The target is a murein hydrolase activator EnvC family protein from an unclassified Cupriavidus.

Target sequence, possibly a single domain: SASRPPASSIRLQWPADGRVTAGFSPPASKGLSIAVPANGTVRAAAAGRAIHVGNLRGYGMLVIVKHSDDWLTVYGNLDQPLVTEGAQVSAGQDVGRMGASPSELHFEVRGNGKPVDPAAYLPSRG

Starting nanobody, numbered sequentially along the chain: QVQLVETGGGLVQPGGSLRLSCTASGFREDFNLMTWYRQAPGKQRELVAVISLRTGKKNYTDSVRGRFTISRDNTKNMVYLQMNSLKPEDTAVYYCNVILEESWGQGTQVTVSS

Predicted starting complex, target first:
Amino acid sequence: SASRPPASSIRLQWPADGRVTAGFSPPASKGLSIAVPANGTVRAAAAGRAIHVGNLRGYGMLVIVKHSDDWLTVYGNLDQPLVTEGAQVSAGQDVGRMGASPSELHFEVRGNGKPVDPAAYLPSRG
Amino acid sequence: QVQLVETGGGLVQPGGSLRLSCTASGFREDFNLMTWYRQAPGKQRELVAVISLRTGKKNYTDSVRGRFTISRDNTKNMVYLQMNSLKPEDTAVYYCNVILEESWGQGTQVTVSS
């Protein structure tokens, strides 16, 4: 139980390839900021259903994917969603596009409604 | 400060119906998404339904789709969860909240048993 691996109930893949520019540090940061090149797309971290697509105060344009009754992922600061509300998504499917300038994806993982450190559920990068 | 008050729970037989009510104060101008979650004994809290207060769009977890309806009444500033065809598996404390908000009310108990 002292192992570093993420909880057995969800395994995530990285939603974007860029550098993490800000880590999980609640309450200031409830997720990760991940650099994305101009016009870059972001991908679903696991299969699920897009339960919300739209603007939300404090998050900008946002997609929320439900993976199970216990797990949500949040894809914020998007320029344009690439999925419709209610759609099923596959792991790695494009769910959003960033704007014409380089920017940062805001990525959260929610376990049972609570933000958790996404790094615990993502594969090591190197 | 966000204040969340859930009412309308109770004891019902399988196949019965209940209507839960939610008021949320201290943030109504700042938020446009409301949720219902539930927590059964010994389990973690799980998402049940979402409604946009701005657009009225609704989403549900699969286990309740077709049986539960989330709705709002702008004239009374209320959000509801109409629960039909209730099953013992729906037994839980039900909570309303603003999406992604971490502060929770006391919830309202729903018990489905013969």
């Amino acid at each position: 139980s002292a192992s570093r691996p993420p909880a057995s109930s969800i395994r995530l893949q990285w939603p974007a390839d860029g550098r993490v520019t800000a880590g999980f540090s609640p309450p200031a940061s409830k997720g990760l900021s991940i650099a994305v090149p101009a016009n870059g797309t972001v991908r679903a971290a696991a299969a699920g259903r897009a339960i919300h697509v739209g603007n939300l105060r404090g998050y900008g344009m946002l997609v929320i994917v439900k993976h199970s009754d216990d797990w949500l992922t949040v894809y914020g600061n998007l320029d344009q969603p690439l999925v419709t509300e209610g759609a099923q998504v596959s792991a790695g499917q494009d769910v959003g596009r960033m704007g014409a300038s380089p920017s940062e994806l805001h990525f959260e993982v929610r376990g049972n409604g609570k933000p958790v450190d996404p790094a615990a559920y993502l594969p090591s990068r190197g | 400060q966000v204040q969340l008050v859930e009412t309308g729970g109770g004891l019902v037989q399988p196949g019965g119906s209940l209507r839960l009510s939610c008021t949320a104060s201290g943030f109504r101008e700042d938020f446009n998404l409301m949720t219902w979650y539930r927590q059964a004994p010994g389990k973690q809290r799980e998402l049940v339904a979402v409604i946009s207060l701005r657009t009225g769009k609704k989403n549900y977890t699969d286990s309740v789709r077709g049986r539960f309806t989330i709705s709002r009444d702008n004239t009374k500033n209320m959000v509801y969860l109409q629960m039909n065809s209730l099953k013992p598996e729906d037994t839980a404390v039900y909570y309303c909240n603003v999406i992604l908000e971490e502060s929770w009310g006391q919830g309202t108990q729903v018990t489905v048993s013969s």

All structures and binding effects here are computed rather than measured, and may be mistaken.

## Trial 1

The binder's Asp30 forms a salt bridge with target Arg57. Is aspartate 30 to serine a replacement I'd regret ordering?

Not really; predicted binding is about the same. Ser30 has no lasting contact, while binder Asn32 gains one with target His52, so the salt bridge seems dispensable here. The starting design remains the reference, the best design so far and the basis for the next trial.

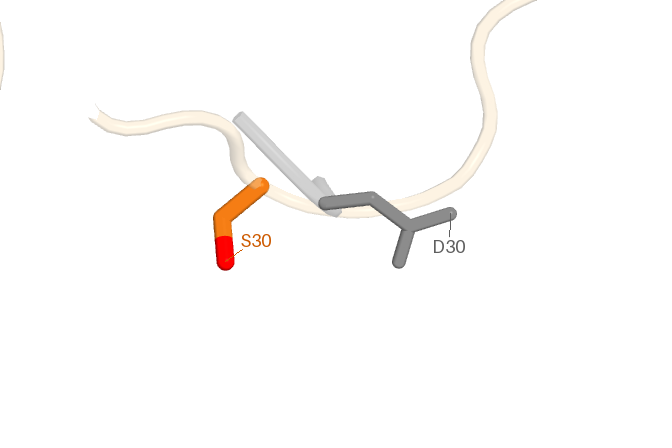
Aspartate 30 to serine, with the old side chain in gray overlaid on the new pose in orange; target residues, otherwise blue, are too distant to appear. Dashes in these pictures mark polar contacts in a single prediction; the description keeps to bonds found in a majority of the models.

## Trial 2

Binder Leu33 rests against target His52 and Leu56. Does leucine 33 to tyrosine improve the fit at the interface?

No, predicted binding is far worse. The variant has no reliable modelled placement, so its contacts are unknown. The large aromatic ring may need more room than this site offers.

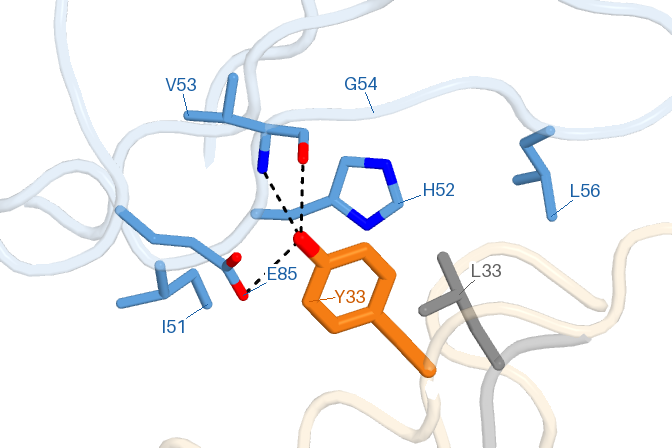
Leucine 33 to tyrosine, with target Ile51, His52, Leu56 and Glu85.

## Trial 3

Binder Asn32 touches target Leu56, while Leu100 sits against target Tyr59, Val74 and Arg110, its backbone hydrogen-bonded to that arginine. Is a variant with asparagine 32 to aspartate and leucine 100 to tyrosine predicted to bind more strongly?

No, it is predicted to bind far more weakly, and no dependable complex emerges. Tyrosine may crowd the leucine's site, but its effect cannot be separated from that of the new charge.

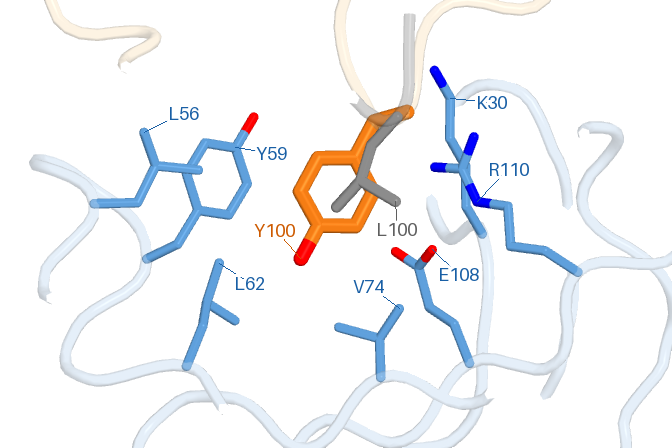
Leucine 100 to tyrosine, with target Leu56, Tyr59, Val74 and Arg110.

## Trial 4

Lys57, in the binder's CDR2 loop, lies against target Glu85. Does lysine 57 to glycine retain, exceed or fall short of the reference's binding?

It exceeds it in the prediction, and this variant becomes the reference. Gly57 makes no persistent contact, while binder Asn32 gains a hydrogen bond to the backbone of target Asn55. Glycine's flexibility may let the loop settle differently, though the contacts offer no clear explanation.

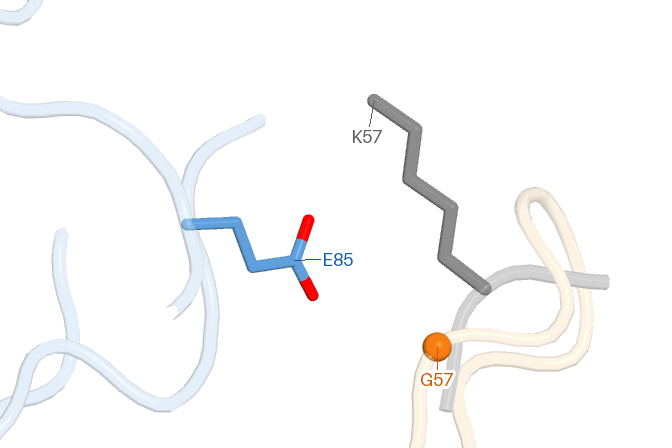
Lysine 57 to glycine, with target Glu85.

## Trial 5

Binder Asp30 pairs with target Arg57, and Asn32 touches target His52 and Leu56 while bonding to the Asn55 backbone. Do aspartate 30 to serine and asparagine 32 to serine together improve or worsen binding?

Neither; the pair is predicted to be neutral and is not kept. Ser30 has no stable partner and Ser32 only grazes target Leu56, suggesting that these CDR1 contacts add little net benefit.

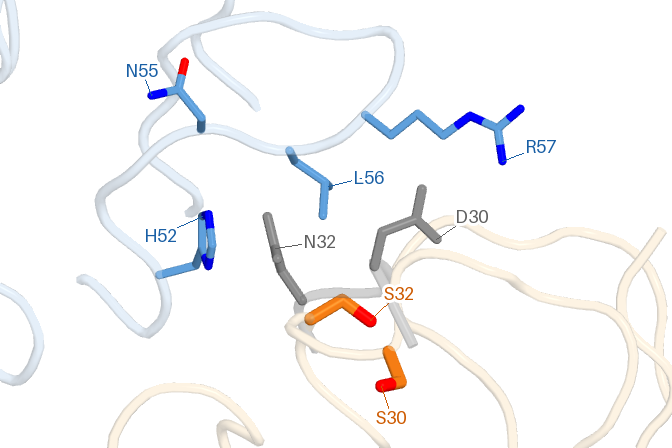
Aspartate 30 and asparagine 32 to serine, with target His52, Asn55, Leu56 and Arg57.

## Trial 6

Ile99, in the binder's CDR3, contacts target Leu56. Is isoleucine 99 to aspartate better, worse or the same for binding?

About the same, as computed, so the reference stands. Asp99 still meets target Leu56. Binder Leu47 gains contact with target Leu72 and binder Thr55 bonds to target Glu85, but losses include the salt bridge from binder Glu102 to target Lys30. These shifts may offset one another.

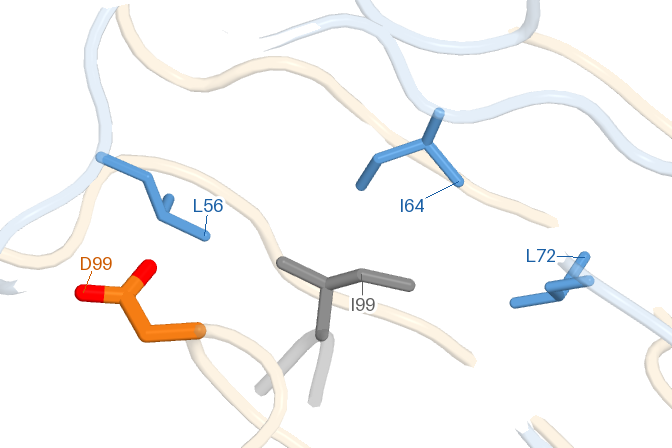
Isoleucine 99 to aspartate, with target Leu56, Ile64 and Leu72.

## Trial 7

Binder Leu33 leans on target His52. Would I regret ordering leucine 33 to asparagine?

Not really; expected binding is essentially unchanged, and the reference stays. Asn33 keeps the contact and adds a hydrogen bond to that histidine, while binder Thr55 bonds to target Glu85. Polar interactions from a similarly sized side chain may make up for the lost hydrophobic surface.

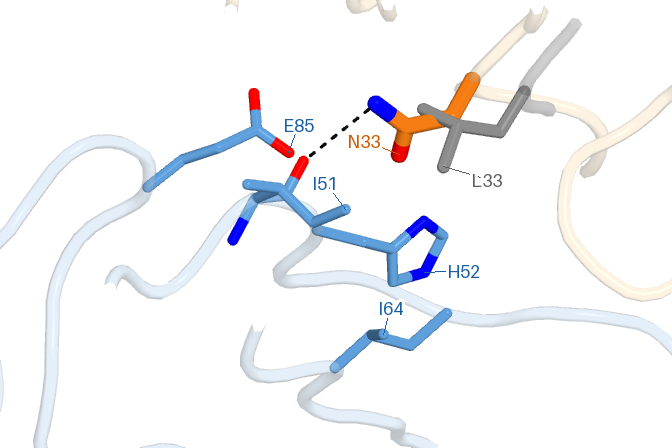
Leucine 33 to asparagine, with target Ile51, His52, Ile64 and Glu85.

## Trial 8

Binder Leu100 nestles among target Tyr59, Ile64, Val74 and Arg110, with a backbone hydrogen bond to Arg110. Does leucine 100 to valine improve complementarity?

No, modelled binding worsens greatly. Val100 touches target Leu56 and Tyr59, and its backbone bonds to target Lys30, leaving binder Ile99 to bond to target Arg110. Binder Arg54 also loses its bond to the target Val53 backbone. Valine seems too short to reach target Ile64 and Val74.

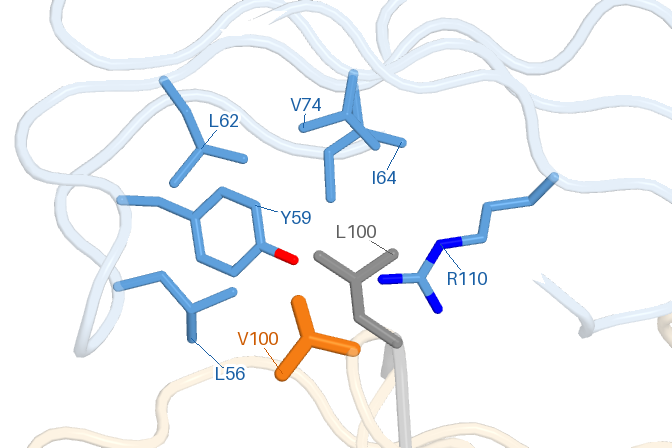
Leucine 100 to valine, with target Leu56, Tyr59, Ile64, Val74 and Arg110.

## Trial 9

Binder Leu33 contacts target His52, and binder Ser52 just brushes target Glu85. Are leucine 33 to phenylalanine and serine 52 to methionine predicted to strengthen binding?

No, together they are predicted to weaken it greatly. Phe33 meets target Ile51, His52 and Ile64, and Met52 meets target Ile51 and Glu85. These added contacts do not explain the loss. The extra bulk may strain the fit, but neither replacement can be singled out.

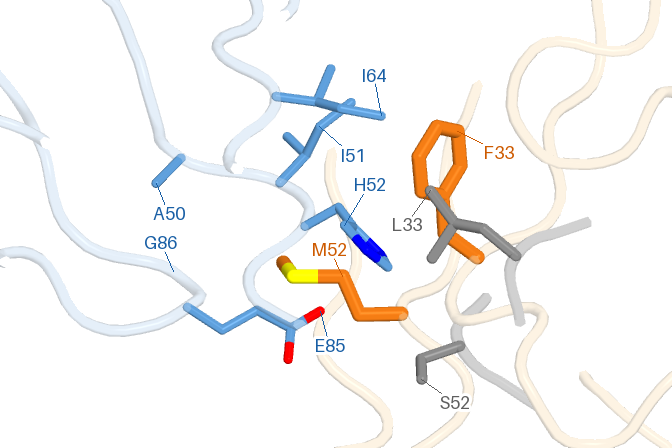
Leucine 33 to phenylalanine and serine 52 to methionine, with target Ile51, His52, Ile64 and Glu85.

## Trial 10

Binder Ser52 has only a glancing contact with target Glu85. Does serine 52 to aspartate match, exceed or fall short of the reference?

Its predicted binding exceeds the reference's, so Asp52 is carried forward with Gly57. The aspartate hydrogen-bonds to target His52, and binder Thr55 bonds to target Glu85. Asp52 also lies against that like-charged glutamate, but the hydrogen bonding probably outweighs the repulsion.

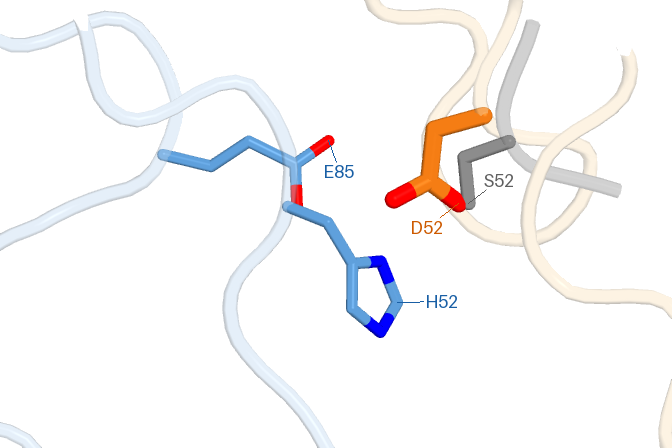
Serine 52 to aspartate, with target His52 and Glu85.

## Trial 11

Binder Asp30 pairs with target Arg57, and Leu33 now touches target Ile51 and His52. Do aspartate 30 to tryptophan and leucine 33 to arginine help or hurt binding?

They hurt it badly in the prediction, which yields no trustworthy bound arrangement. Both new side chains are much larger and both make CDR1 more positive, so either could be responsible.

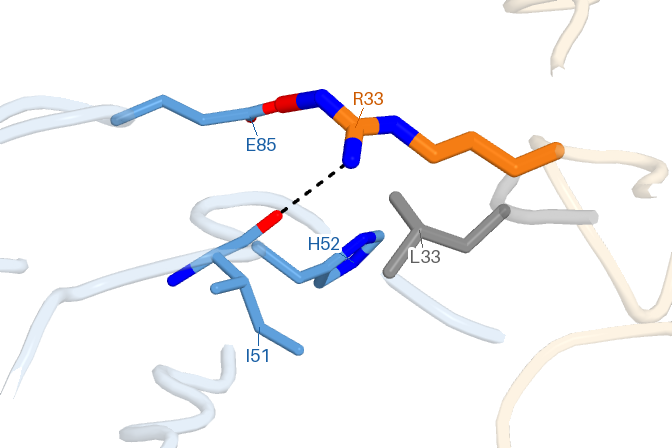
Leucine 33 to arginine, with target Ile51, His52 and Glu85.

## Trial 12

Binder Leu100 occupies the site lined by target Tyr59, Ile64, Val74 and Arg110. Is leucine 100 to asparagine better than, worse than or the same as the reference?

Far worse for predicted binding, and the binder cannot be placed with confidence. Asparagine roughly resembles leucine in shape, but its amide is probably costly to bury among largely nonpolar neighbours.

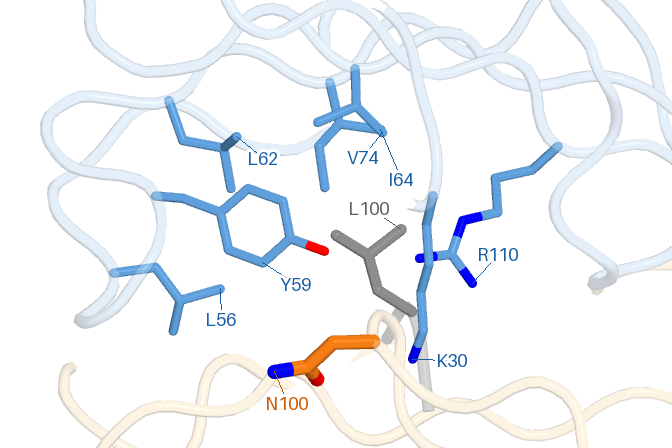
Leucine 100 to asparagine, with target Tyr59, Ile64, Val74 and Arg110.

## Trial 13

Binder Asp30 holds its salt bridge to target Arg57. Is aspartate 30 to tyrosine an order I'd regret?

Probably; computed binding gets much worse. Tyr30 finds no lasting partner. Binder Asn32 loses contact with target Leu56, and binder Thr55 and Asn59 lose hydrogen bonds to target Glu85 and Lys66, respectively. Since serine is tolerated in earlier references, this wider disturbance is a likelier cause than the missing salt bridge.

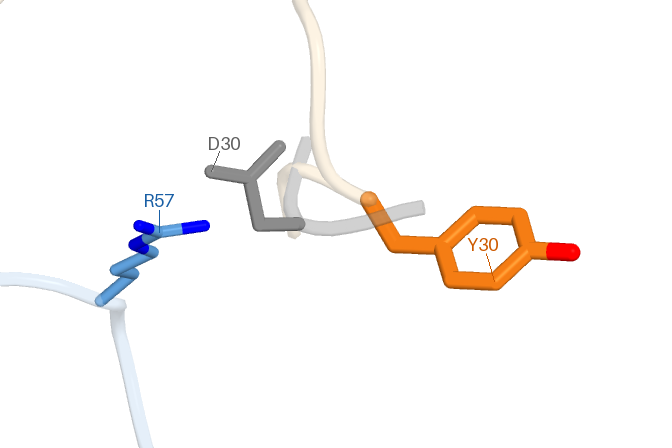
Aspartate 30 to tyrosine, with target Arg57.

## Trial 14

Starting from the same pairing of binder Asp30 with target Arg57, does aspartate 30 to threonine improve the interface?

No, predicted binding falls steeply. Thr30 makes no sustained contact, but neither does the tolerated serine, so the contacts do not explain the result. Threonine's branching near the backbone may disturb the loop, or the present reference may be more sensitive here.

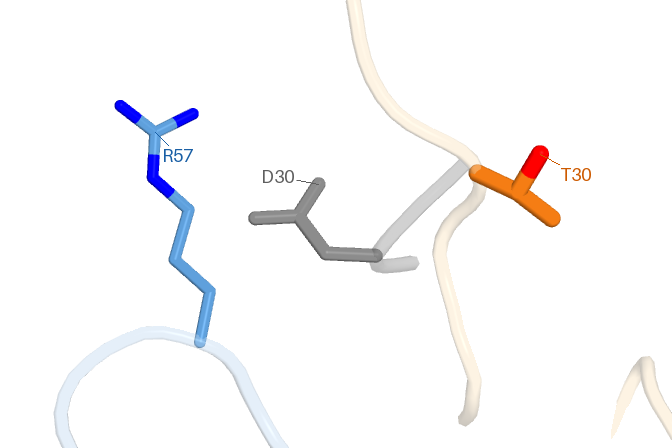
Aspartate 30 to threonine, with target Arg57.

## Trial 15

Binder Leu100 fits against target Tyr59, Ile64, Val74 and Arg110. Is the leucine 100 to isoleucine variant expected to bind more strongly?

No, it is expected to bind far more weakly, and its position on the target is uncertain. Isoleucine has leucine's size and nonpolar character but, like valine, branches next to the backbone. The site therefore seems to select for shape as well as hydrophobicity.

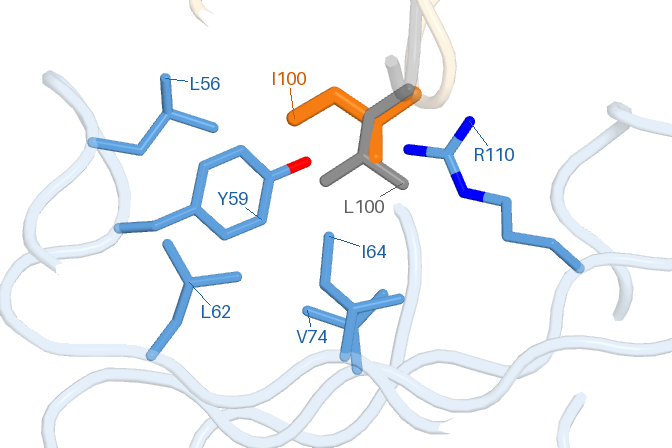
Leucine 100 to isoleucine, with target Tyr59, Ile64, Val74 and Arg110.

## Trial 16

Binder Glu102 forms a salt bridge with target Lys30 and rests on target Pro115. Does glutamate 102 to glutamine retain, exceed or fall short of the reference's binding?

It is predicted to fall short. Gln102 keeps the proline contact and hydrogen-bonds to target Arg110, but the salt bridge is gone, and binder Asp52 and Thr55 lose contacts with target Glu85. As glutamine is nearly the same size, the negative charge probably matters.

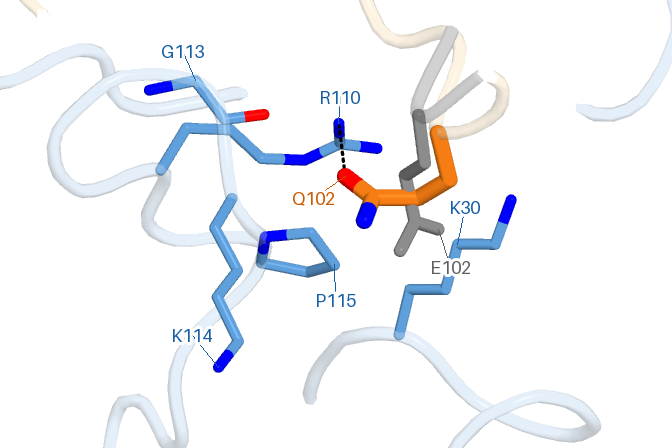
Glutamate 102 to glutamine, with target Lys30, Arg110 and Pro115.

## Trial 17

Binder Asp30 engages target Arg57, and Leu100 engages target Tyr59, Ile64, Val74 and Arg110. Do aspartate 30 to tyrosine and leucine 100 to alanine improve or worsen binding?

They worsen predicted binding greatly, leaving no reliable structure of the complex. Alanine would probably leave the leucine's site underfilled, but Tyr30 alone already causes a large predicted loss, so alanine's share is unknown.

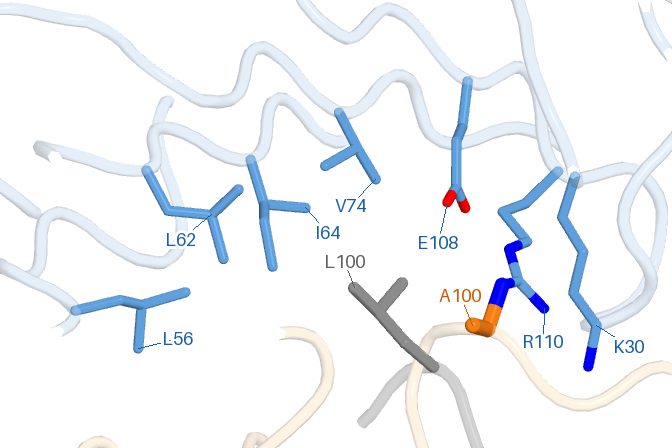
Leucine 100 to alanine, with target Leu56, Ile64, Val74 and Arg110.

## Trial 18

Binder Leu33 touches target Ile51 and His52, while Glu102 pairs with target Lys30 and touches target Pro115. Is a variant with leucine 33 to valine and glutamate 102 to aspartate better, worse or the same for binding?

Better, by prediction, and it becomes the reference. Val33 keeps contact with target His52. Asp102 stays against the proline and forms salt bridges with both target Lys30 and Arg110. Binder Leu100 gains contact with target Leu56, although binder Asp30 loses its salt bridge and Asn32 its contacts with target His52 and Leu56. The shorter acid may sit better between the two positive groups, but neither replacement is tested alone.

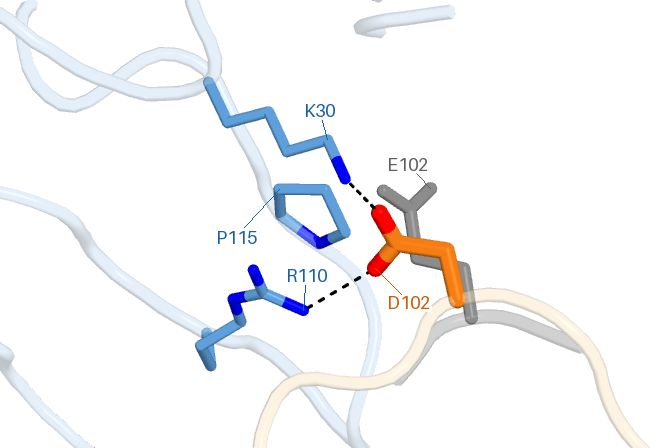
Glutamate 102 to aspartate, with target Lys30, Arg110 and Pro115.

## Which design comes out best?

The last reference does, with far better predicted binding than the start and a confidently modelled interface. It carries leucine 33 to valine, serine 52 to aspartate, lysine 57 to glycine and glutamate 102 to aspartate.

Final sequence: QVQLVETGGGLVQPGGSLRLSCTASGFREDFNVMTWYRQAPGKQRELVAVIDLRTGGKNYTDSVRGRFTISRDNTKNMVYLQMNSLKPEDTAVYYCNVILEDSWGQGTQVTVSS

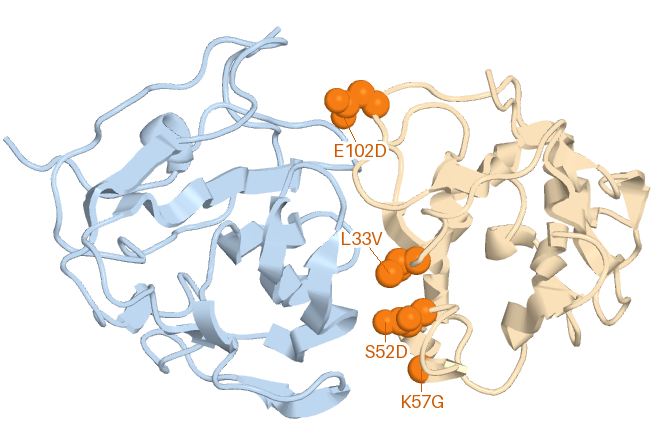
The final complex, with the target pale blue, the binder pale orange and the side chains that differ from the start as orange spheres.

## What does this target want from a binder?

In CDR3, the predictions favor leucine at position 100, against target Leu56, Tyr59, Ile64, Val74 and Arg110. They also favor an acid at 102, near target Lys30 and Arg110, with aspartate doing best in combination with Val33. Binder position 99 is more forgiving and accepts aspartate.

Around target His52 and Glu85, they favor compact binder residues: aspartate at 52, glycine at 57, and leucine, asparagine or, alongside Asp102, valine at 33. Binder Arg54 and Thr55 complete this polar network. The framework also contributes, with Arg45 hydrogen-bonding to target Asn112, Leu47 and Thr61 to target Asp69, and Asn59 and Tyr60 to target Lys66, though no trial varies these positions.

The predictions argue against valine, isoleucine or asparagine at binder position 100, and against removing the charge at 102. They disfavor bulk at 33, shown directly for tyrosine and only in paired replacements for phenylalanine and arginine. Aspartate is the safest choice at binder position 30: its salt bridge appears optional and serine is tolerated in earlier references, yet threonine and tyrosine both bring large predicted losses.